# Side-chain replacements in a minibinder against a bacterial four-helix bundle protein

The target is a four-helix bundle protein from bacteria, possibly one domain of a longer chain.

Target sequence: MNRFKNLVVWKQALDLSVEVYRVTENFPKKEVYGLASQMQRAGVSVPSNIAEGAARNHDGEFYHFLGIACGSAAELYTQTMIARELEYITRAQSDKITSELDHIMNRIFRLQEQLETKHKKRPARS

The site is almost entirely helical. It mixes nonpolar and aromatic target residues, including Leu35, Tyr77, Met81, Ile82, Met105 and Phe109, with acidic ones such as Glu31, Glu75, Glu85 and Asp102.

Starting binder sequence: MTEIVKAAKAFVRALFSGDEEAYEKAKKELYEDIKEFIKNGGSPEDLNKLLDSITKAMEEILQ

Co-folded model of the target and the binder:
């Protein structure tokens, strides 16, 4: 039952990674092995690490892979800011991607809080 | 150049801190540094190096 919640954030991350492939499709050719490739890689890394953590069936390992996924999401966030400023994507495309990334990172953070509370290693945080 | 890498590291640290105010501030500062870099006419080669440095900085923090 708890794995269903993890599958929701995984599905969100998967859908976003597909959107990243779609928006980077029209980048200038000089970016095929540059920004476009890096965004696609970071985008795929998010759902991949969520799935890896969930498959390990260990709370400590799940916490660790969620951290990696969150870092990949922050990386993609930064790359999206760059793409927007270079005008490779529209403001609407950028806002959609960064909004989805904010939602995903927040879900990951909440999952990590739940894992911390279960182990009682730290006081609750705001 | 080095300011953007520092800003990217600060952004990731703020994310993992759980401090929402620090996170929003770090996002704004990173974005302003990106805008300034691009405004000053960074070459395509410089942009590729910047992207590699940001990626490596993110990997370093998550290690």
């Amino acid at each position: 039952m708890n794995r269903f919640k993890n599958l929701v954030v995984w599905k969100q991350a998967l859908d976003l990674s597909v959107e990243v492939y779609r928006v980077t499709e029209n980048f200038p050719k000089k970016e095929v092995y540059g920004l476009a490739s890096q965004m696609q890689r970071a985008g795929v890394s998010v759902p991949s690490n969520i799935a890896e953590g969930a498959a390990r069936n260990h709370d400590g390992e799940f916490y660790h892979f969620l951290g990696i996924a969150c870092g990949s999401a922050a990386e993609l966030y930064t790359q999206t800011m760059i793409a927007r400023e270079l005008e490779y994507i529209t403001r609407a495309q950028s806002d959609k991607i960064t909004s989805e990334l904010d939602h995903i990172m927040n879900r990951i953070f909440r999952l990590q809080e739940q894992l911390e509370t279960k182990h009682k290693k730290r006081p609750a945080r705001s | 150049m080095t300011e953007i890498v520092k800003a990217a590291k600060a952004f990731v640290r703020a994310l993992f801190s759980g401090d929402e105010e620090a996170y929003e501030k770090a996002k704004k500062e990173l974005y302003e540094d990106i805008k300034e870099f691009i405004k000053n006419g960074g070459s395509p080669e410089d942009l590729n190096k910047l992207l590699d440095s940001i990626t490596k900085a993110m990997e370093e923090i998550l290690q």

This 63-residue minibinder has three helices and initially cannot be placed on the target with confidence. All structures and binding outcomes here are computed predictions, not measurements. Each design is compared with the parent sequence, meaning the best one found up to that point.

## Ile4Val

Ile4Val is predicted to improve binding greatly and is carried forward. The replacement removes one carbon from a side chain in binder helix 1, and the binder now adopts a defined pose. Val4 makes no persistent contact with the target, so contacts do not explain the gain; an indirect effect on helix packing is possible.

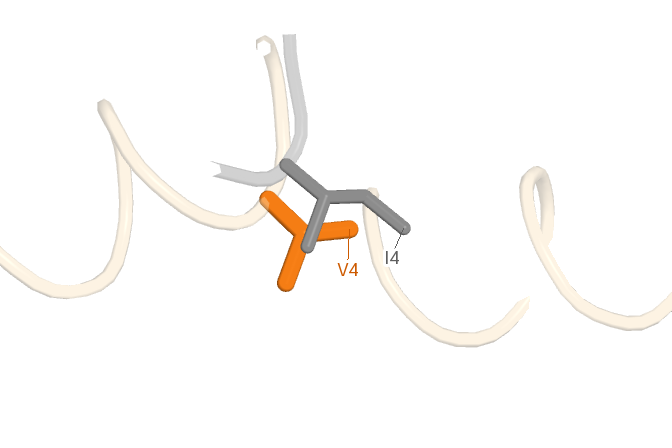
Ile4Val, with the old side chain in gray and the new in orange; target residues, blue in close-ups, are too distant to appear here. Dashes in these pictures mark polar contacts in a single prediction; the description keeps to bonds found in a majority of the models.

## Tyr31Glu/Leu51Asp

Tyr31Glu/Leu51Asp ranks far lower than the parent sequence and is discarded. In binder helix 2, Tyr31 lies against target Met81 and Arg84 and hydrogen-bonds to Glu85, whereas glutamate keeps only the Met81 contact. In helix 3, Leu51 meets target Leu35 and Gln38, but aspartate sits beside the like-charged Glu75, and neighboring contacts shift. Lost nonpolar packing and charge repulsion are plausible causes, although this design does not separate the two replacements.

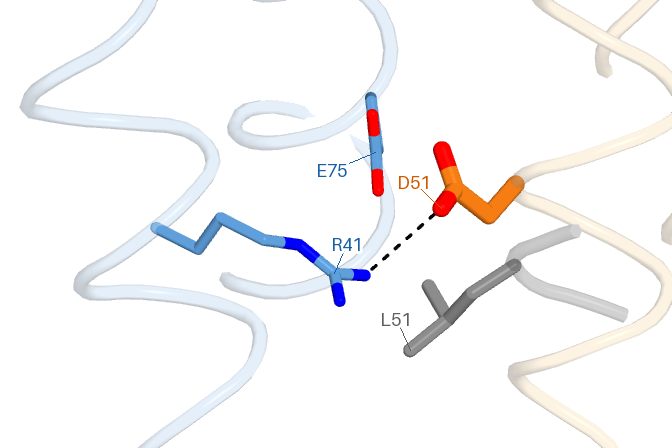
Leu51Asp near target Arg41 and Glu75, with the old binder superposed on the new pose.

## Lys27Trp

Lys27Trp is predicted to be strongly deleterious, so lysine stays. From binder helix 2, Lys27 forms a salt bridge with target Asp102 and both rests against and hydrogen-bonds to Tyr77. The tryptophan variant has no reliable pose. A bulky, neutral ring cannot replace the charge pairing and may also crowd the interface.

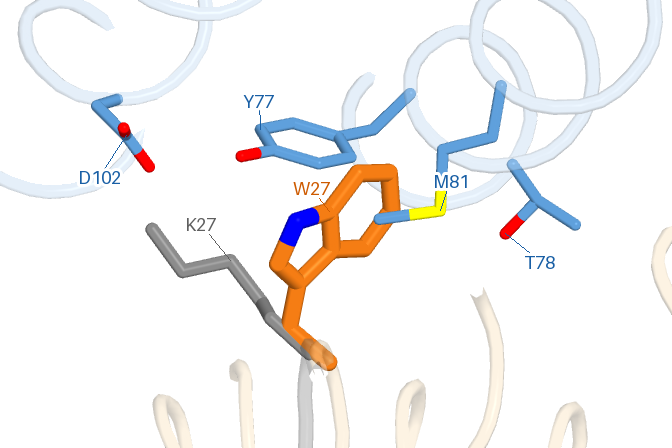
Lys27Trp overlaid on the earlier pose, with target Tyr77, Thr78, Met81 and Asp102.

## Leu51Arg

With Leu51Arg, predicted binding is severely impaired, and the parent sequence stands. Arginine trades the leucine's contacts with target Leu35 and Gln38 for one with Glu75. Other helix 3 residues pick up contacts, but binder Thr55 loses its hydrogen bond to target Glu75, and binder Met58 leaves target Ala74. Designs with either charge at position 51 fare badly, suggesting that leucine helps seat this helix.

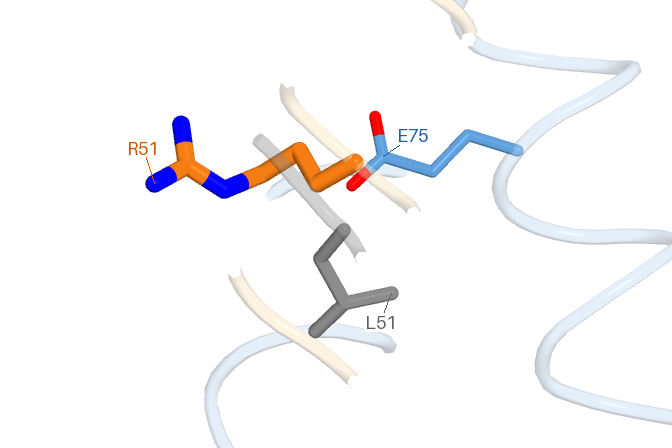
Leu51Arg beside target Glu75, with the old binder superposed on the new pose.

## Leu47Phe/Leu51Ala

The Leu47Phe/Leu51Ala design ranks much lower and is dropped. In the parent sequence, Leu47 of helix 3 only grazes target Glu31, Ile82 and Leu86, while binder Leu51 reaches target Leu35 and Gln38. Enlarging the first and shortening the second leaves no dependable pose. Alanine may be too small to supply the leucine's packing, but phenylalanine could also be responsible.

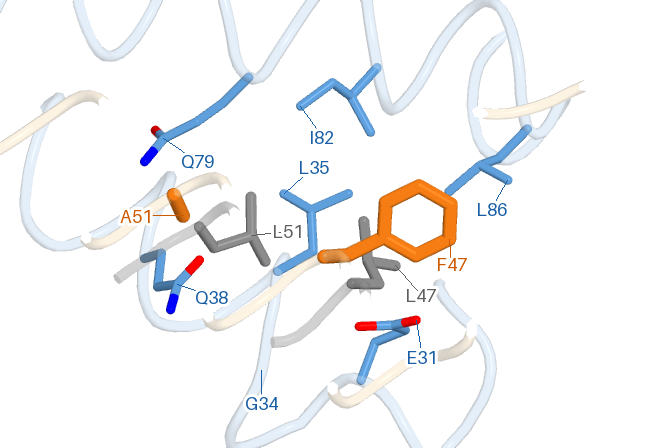
Leu47Phe/Leu51Ala, with target residues including Glu31, Leu35, Gln38, Ile82 and Leu86.

## Ser17Ala

Ser17Ala is predicted to be neutral and is not retained. Ser17, in binder helix 1, has no lasting target contact, and alanine merely brushes target Phe109. The hydroxyl therefore appears to contribute little.

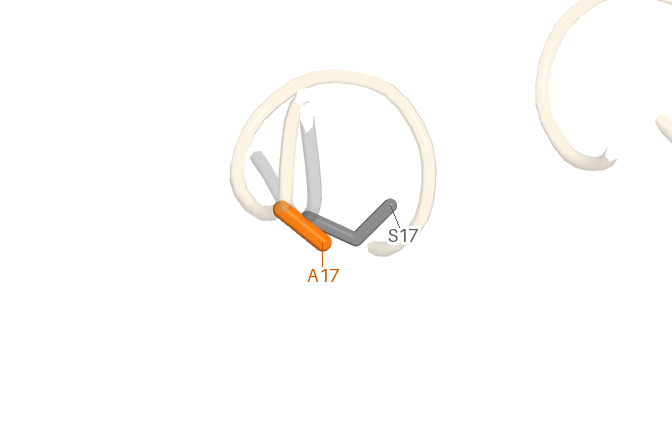
Ser17Ala, with no target residue near enough to be drawn.

## Leu62Ala

Leu62Ala leaves the ranking essentially unchanged and is not adopted. Near the end of binder helix 3, leucine covers target Gly67 and Ile68, while alanine reaches only Gly67. Elsewhere, binder Tyr23 gains a contact with target Asp102. A large side chain seems dispensable at position 62.

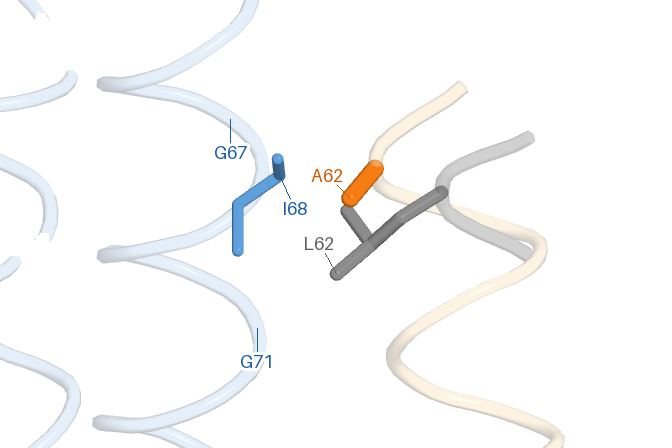
Leu62Ala beside target Gly67, Ile68 and Gly71.

## Ile34Arg

Ile34Arg is predicted to impair binding greatly, and the parent sequence is kept. Ile34, in binder helix 2, sits on target Met81 and Ile82. With arginine there, the binder can no longer be placed reliably, probably because this nonpolar patch accommodates a long, charged side chain poorly.

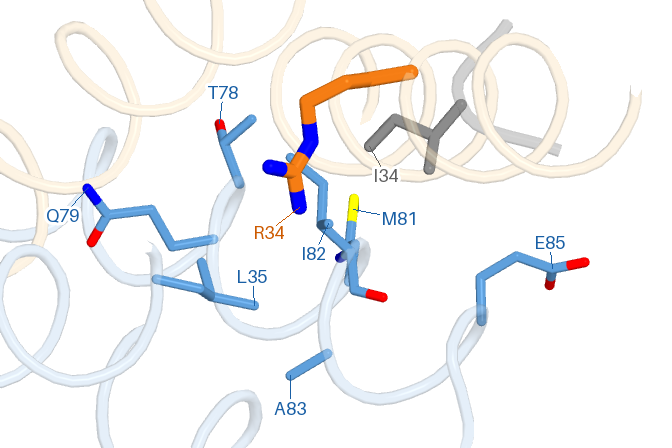
Ile34Arg overlaid on the earlier pose, with target residues including Thr78, Met81, Ile82 and Glu85.

## Leu15Tyr

Leu15Tyr ranks higher and enters the parent sequence. Leucine at this helix 1 position touches target Cys70 and Met105. Tyrosine preserves both contacts, extends to target Phe109, and hydrogen-bonds to the backbone of Met105 and Phe109. The gain plausibly comes from a ring that covers more nonpolar surface while delivering a hydroxyl to the main chain.

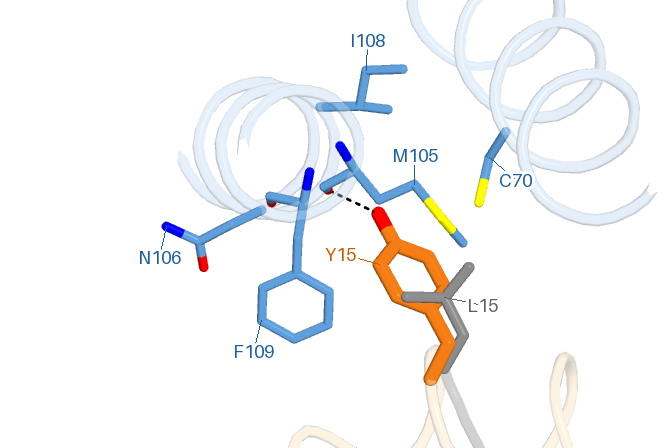
Leu15Tyr among target Cys70, Met105, Asn106, Ile108 and Phe109.

## Pro44His

Pro44His is predicted to be beneficial and is retained. Proline, early in binder helix 3, has no stable partner on the target. Histidine lies against target Lys30 and Glu31 and hydrogen-bonds to the latter. This polar attachment likely extends the interface, although removing proline could also affect the local backbone.

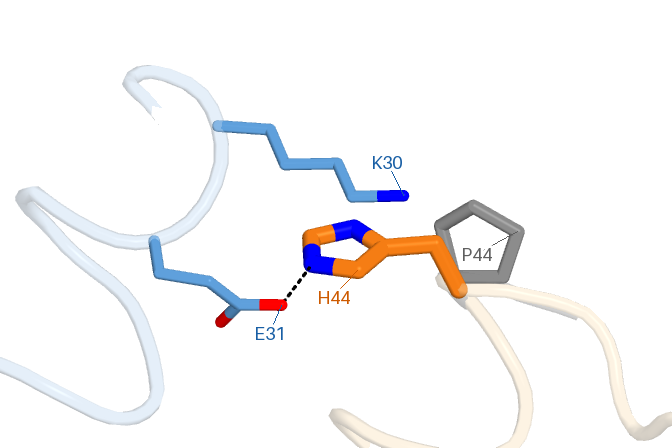
Pro44His beside target Lys30 and Glu31.

## Leu47Phe/Met58His

Leu47Phe/Met58His ranks far below the parent sequence and is set aside. Binder Phe47 engages target Leu35, Ile82 and Leu86, where leucine made only glancing contacts. Binder His58 stays against target Glu75 and hydrogen-bonds to the Gly71 backbone, but loses the methionine's contact with Ala74. Added contacts thus need not help. Excess bulk at 47 or a polar ring at 58 could account for the loss.

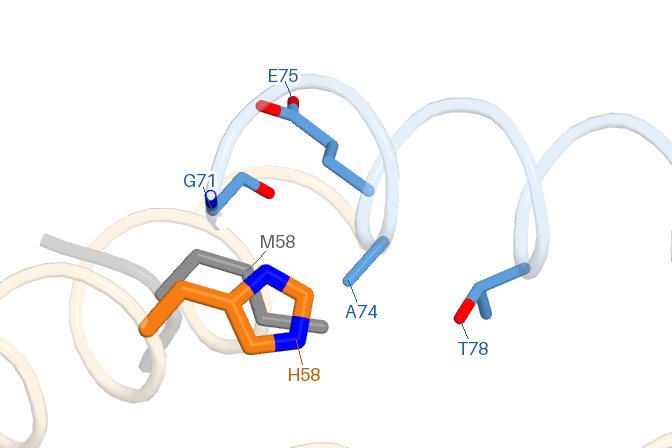
Met58His with target Gly71, Ala74, Glu75 and Thr78.

## Tyr31Glu/His44Gln

Tyr31Glu/His44Gln is predicted to be deleterious, and neither replacement is kept. Glutamate at binder position 31 still touches target Met81, but gives up hydrogen bonds to Arg84 and Glu85 and brings a like charge near Glu85. Binder Gln44 maintains the target Lys30 contact and the hydrogen bond to target Glu31, without the histidine's packing against that glutamate. Either change could contribute.

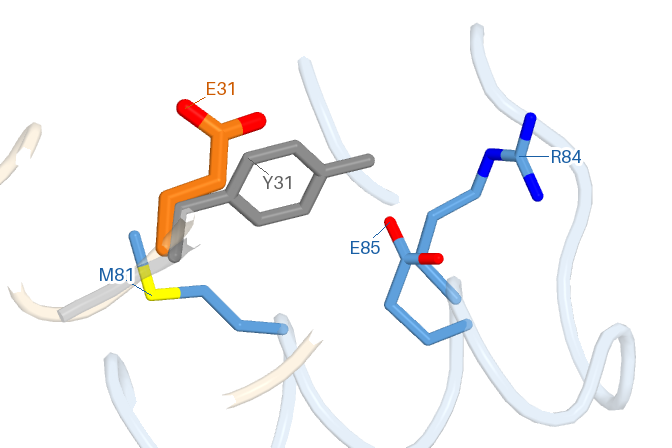
Tyr31Glu near target Met81, Arg84 and Glu85.

## Ile34Val/Leu62Val

The Ile34Val/Leu62Val design ranks higher and becomes the parent sequence. Both side chains shrink but remain nonpolar. Binder Val34 keeps target Met81 and Ile82 and adds Glu85, while binder Val62 still covers target Gly67 and Ile68. A hydrogen bond also forms between binder Asp52 and target Gln38. The smaller residues may let the helices settle more closely, but neither can be credited alone.

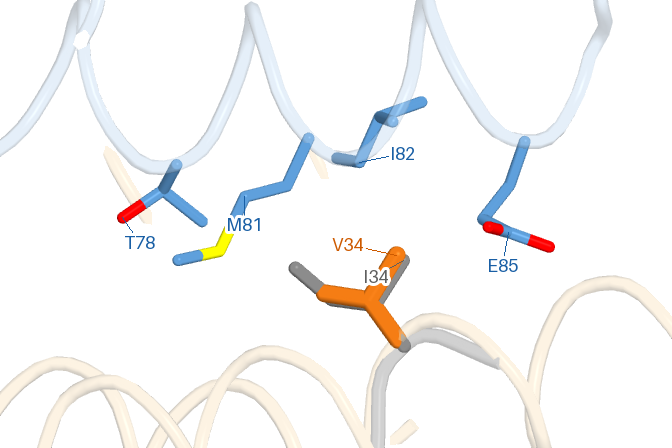
Ile34Val with target Thr78, Met81, Ile82 and Glu85.

## Tyr31Glu

On its own, Tyr31Glu is predicted to be neutral, and tyrosine is kept. The glutamate retains target Met81 but replaces a hydrogen bond to Glu85 with a close approach of like charges. Binder Lys27 and Asp52 also lose their hydrogen bonds to target Tyr77 and Gln38, respectively. These contacts do not explain the tolerance. The result points toward Leu51Asp and His44Gln as the costly members of the earlier pairs, although the parent sequence has since changed.

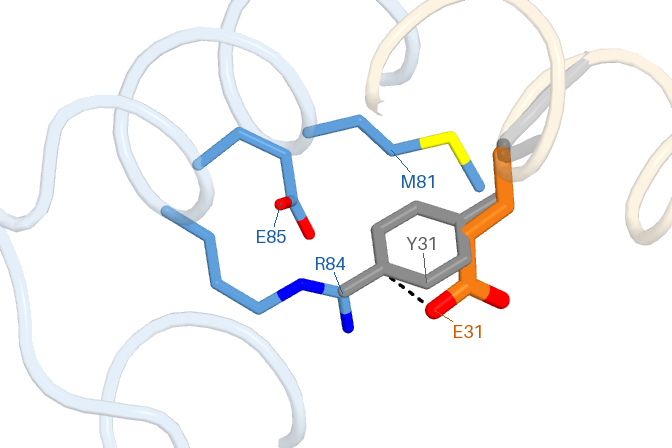
The single replacement Tyr31Glu, with target Met81, Arg84 and Glu85.

## Ile54Leu

Ile54Leu ranks about level with the parent sequence and is not carried forward. Both isomers rest on target Glu75 and Thr78 from binder helix 3, so the position of the side-chain branch seems unimportant here.

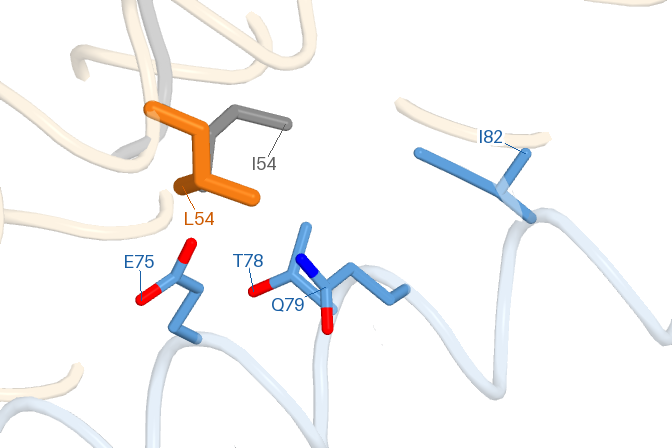
Ile54Leu with target Glu75, Thr78, Gln79 and Ile82.

## Asp46Gln

Predicted binding is about the same with Asp46Gln, and aspartate remains. Neither side chain at this helix 3 position consistently reaches the target, which probably explains why removing the charge matters little.

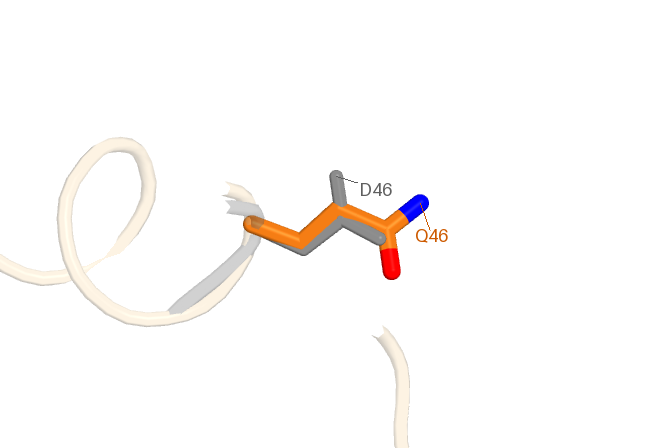
Asp46Gln, with no target residue within drawing distance.

## Ile38Val

Ile38Val is predicted to be neutral and is left out. Valine in binder helix 2 preserves the isoleucine's contacts with target Glu85 and Leu86, apparently supplying enough nonpolar surface. Binder Asp52 loses its hydrogen bond to target Gln38, and binder Ile54 its contact with target Thr78, without evident cost.

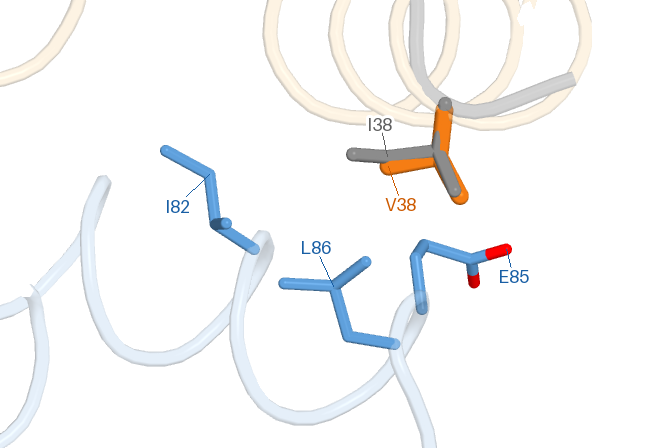
Ile38Val beside target Ile82, Glu85 and Leu86.

## Tyr15Phe/Ile54Gln

Tyr15Phe/Ile54Gln is predicted to be strongly deleterious and is rejected. Binder Phe15 keeps target Cys70, Met105 and Phe109 and adds Asn106, but lacks the hydroxyl for the backbone hydrogen bonds. Binder Gln54 keeps target Glu75 and Thr78 and gains a hydrogen bond to Thr78. Elsewhere, binder Leu47 gains target Ile82, while binder Asp52 and Met58 lose target Gln38 and Ala74, respectively. The missing hydroxyl, the cost of burying an amide, or both may be responsible.

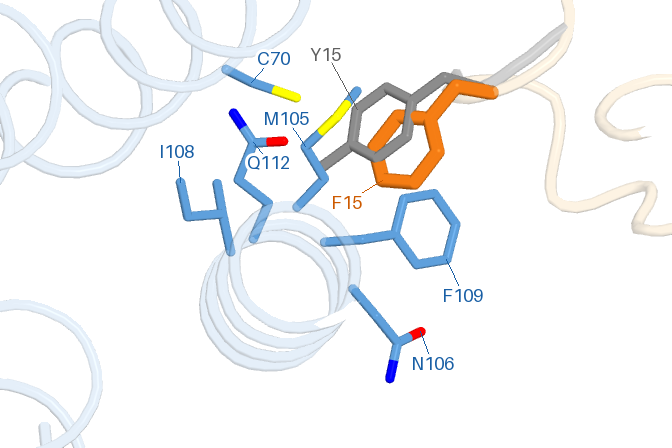
Tyr15Phe among target residues including Cys70, Met105, Asn106 and Phe109.

## The resulting design and what the target favors

The best design carries Ile4Val/Leu15Tyr/Ile34Val/Pro44His/Leu62Val. It ranks far higher than the starting binder, and its interface is predicted with confidence.

Final binder sequence: MTEVVKAAKAFVRAYFSGDEEAYEKAKKELYEDVKEFIKNGGSHEDLNKLLDSITKAMEEIVQ

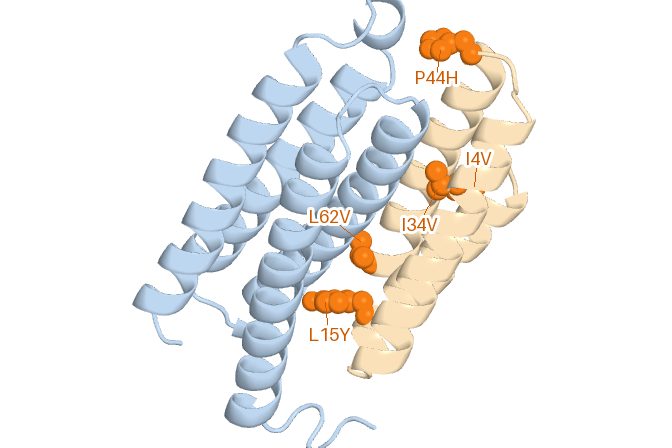
The final complex, with the target in pale blue, the binder in pale orange and side chains that differ from the start as orange spheres.

The predictions favor a largely nonpolar face built from all three binder helices. Binder Phe11, Tyr15 and Phe16 cover the region around target Cys70, Tyr77, Met105 and Phe109, with tyrosine at 15 providing both packing and backbone hydrogen bonds. Binder Leu30, Val34 and Ile38 follow the target helix from Thr78 to Leu86, and position 34 suits a compact aliphatic residue. In helix 3, Leu51 meets target Leu35, while binder Ile54 and Met58 lie across target Ala74, Glu75 and Thr78.

Around this face, the predictions favor partners for the target's acidic residues, notably binder Lys27 for Asp102 and binder His44 for Glu31. Valine is also strongly preferred to isoleucine at binder position 4, despite having no steady role in contact. Binder positions 17, 31, 38, 46 and 62 tolerate the single replacements tested, and 54 accepts leucine.

The predictions disfavor arginine at binder positions 34 and 51 and tryptophan at 27. Aspartate or alanine at 51, phenylalanine at 15 or 47, glutamine at 44 or 54, and histidine at 58 also warrant caution, although each is tested only as part of a pair.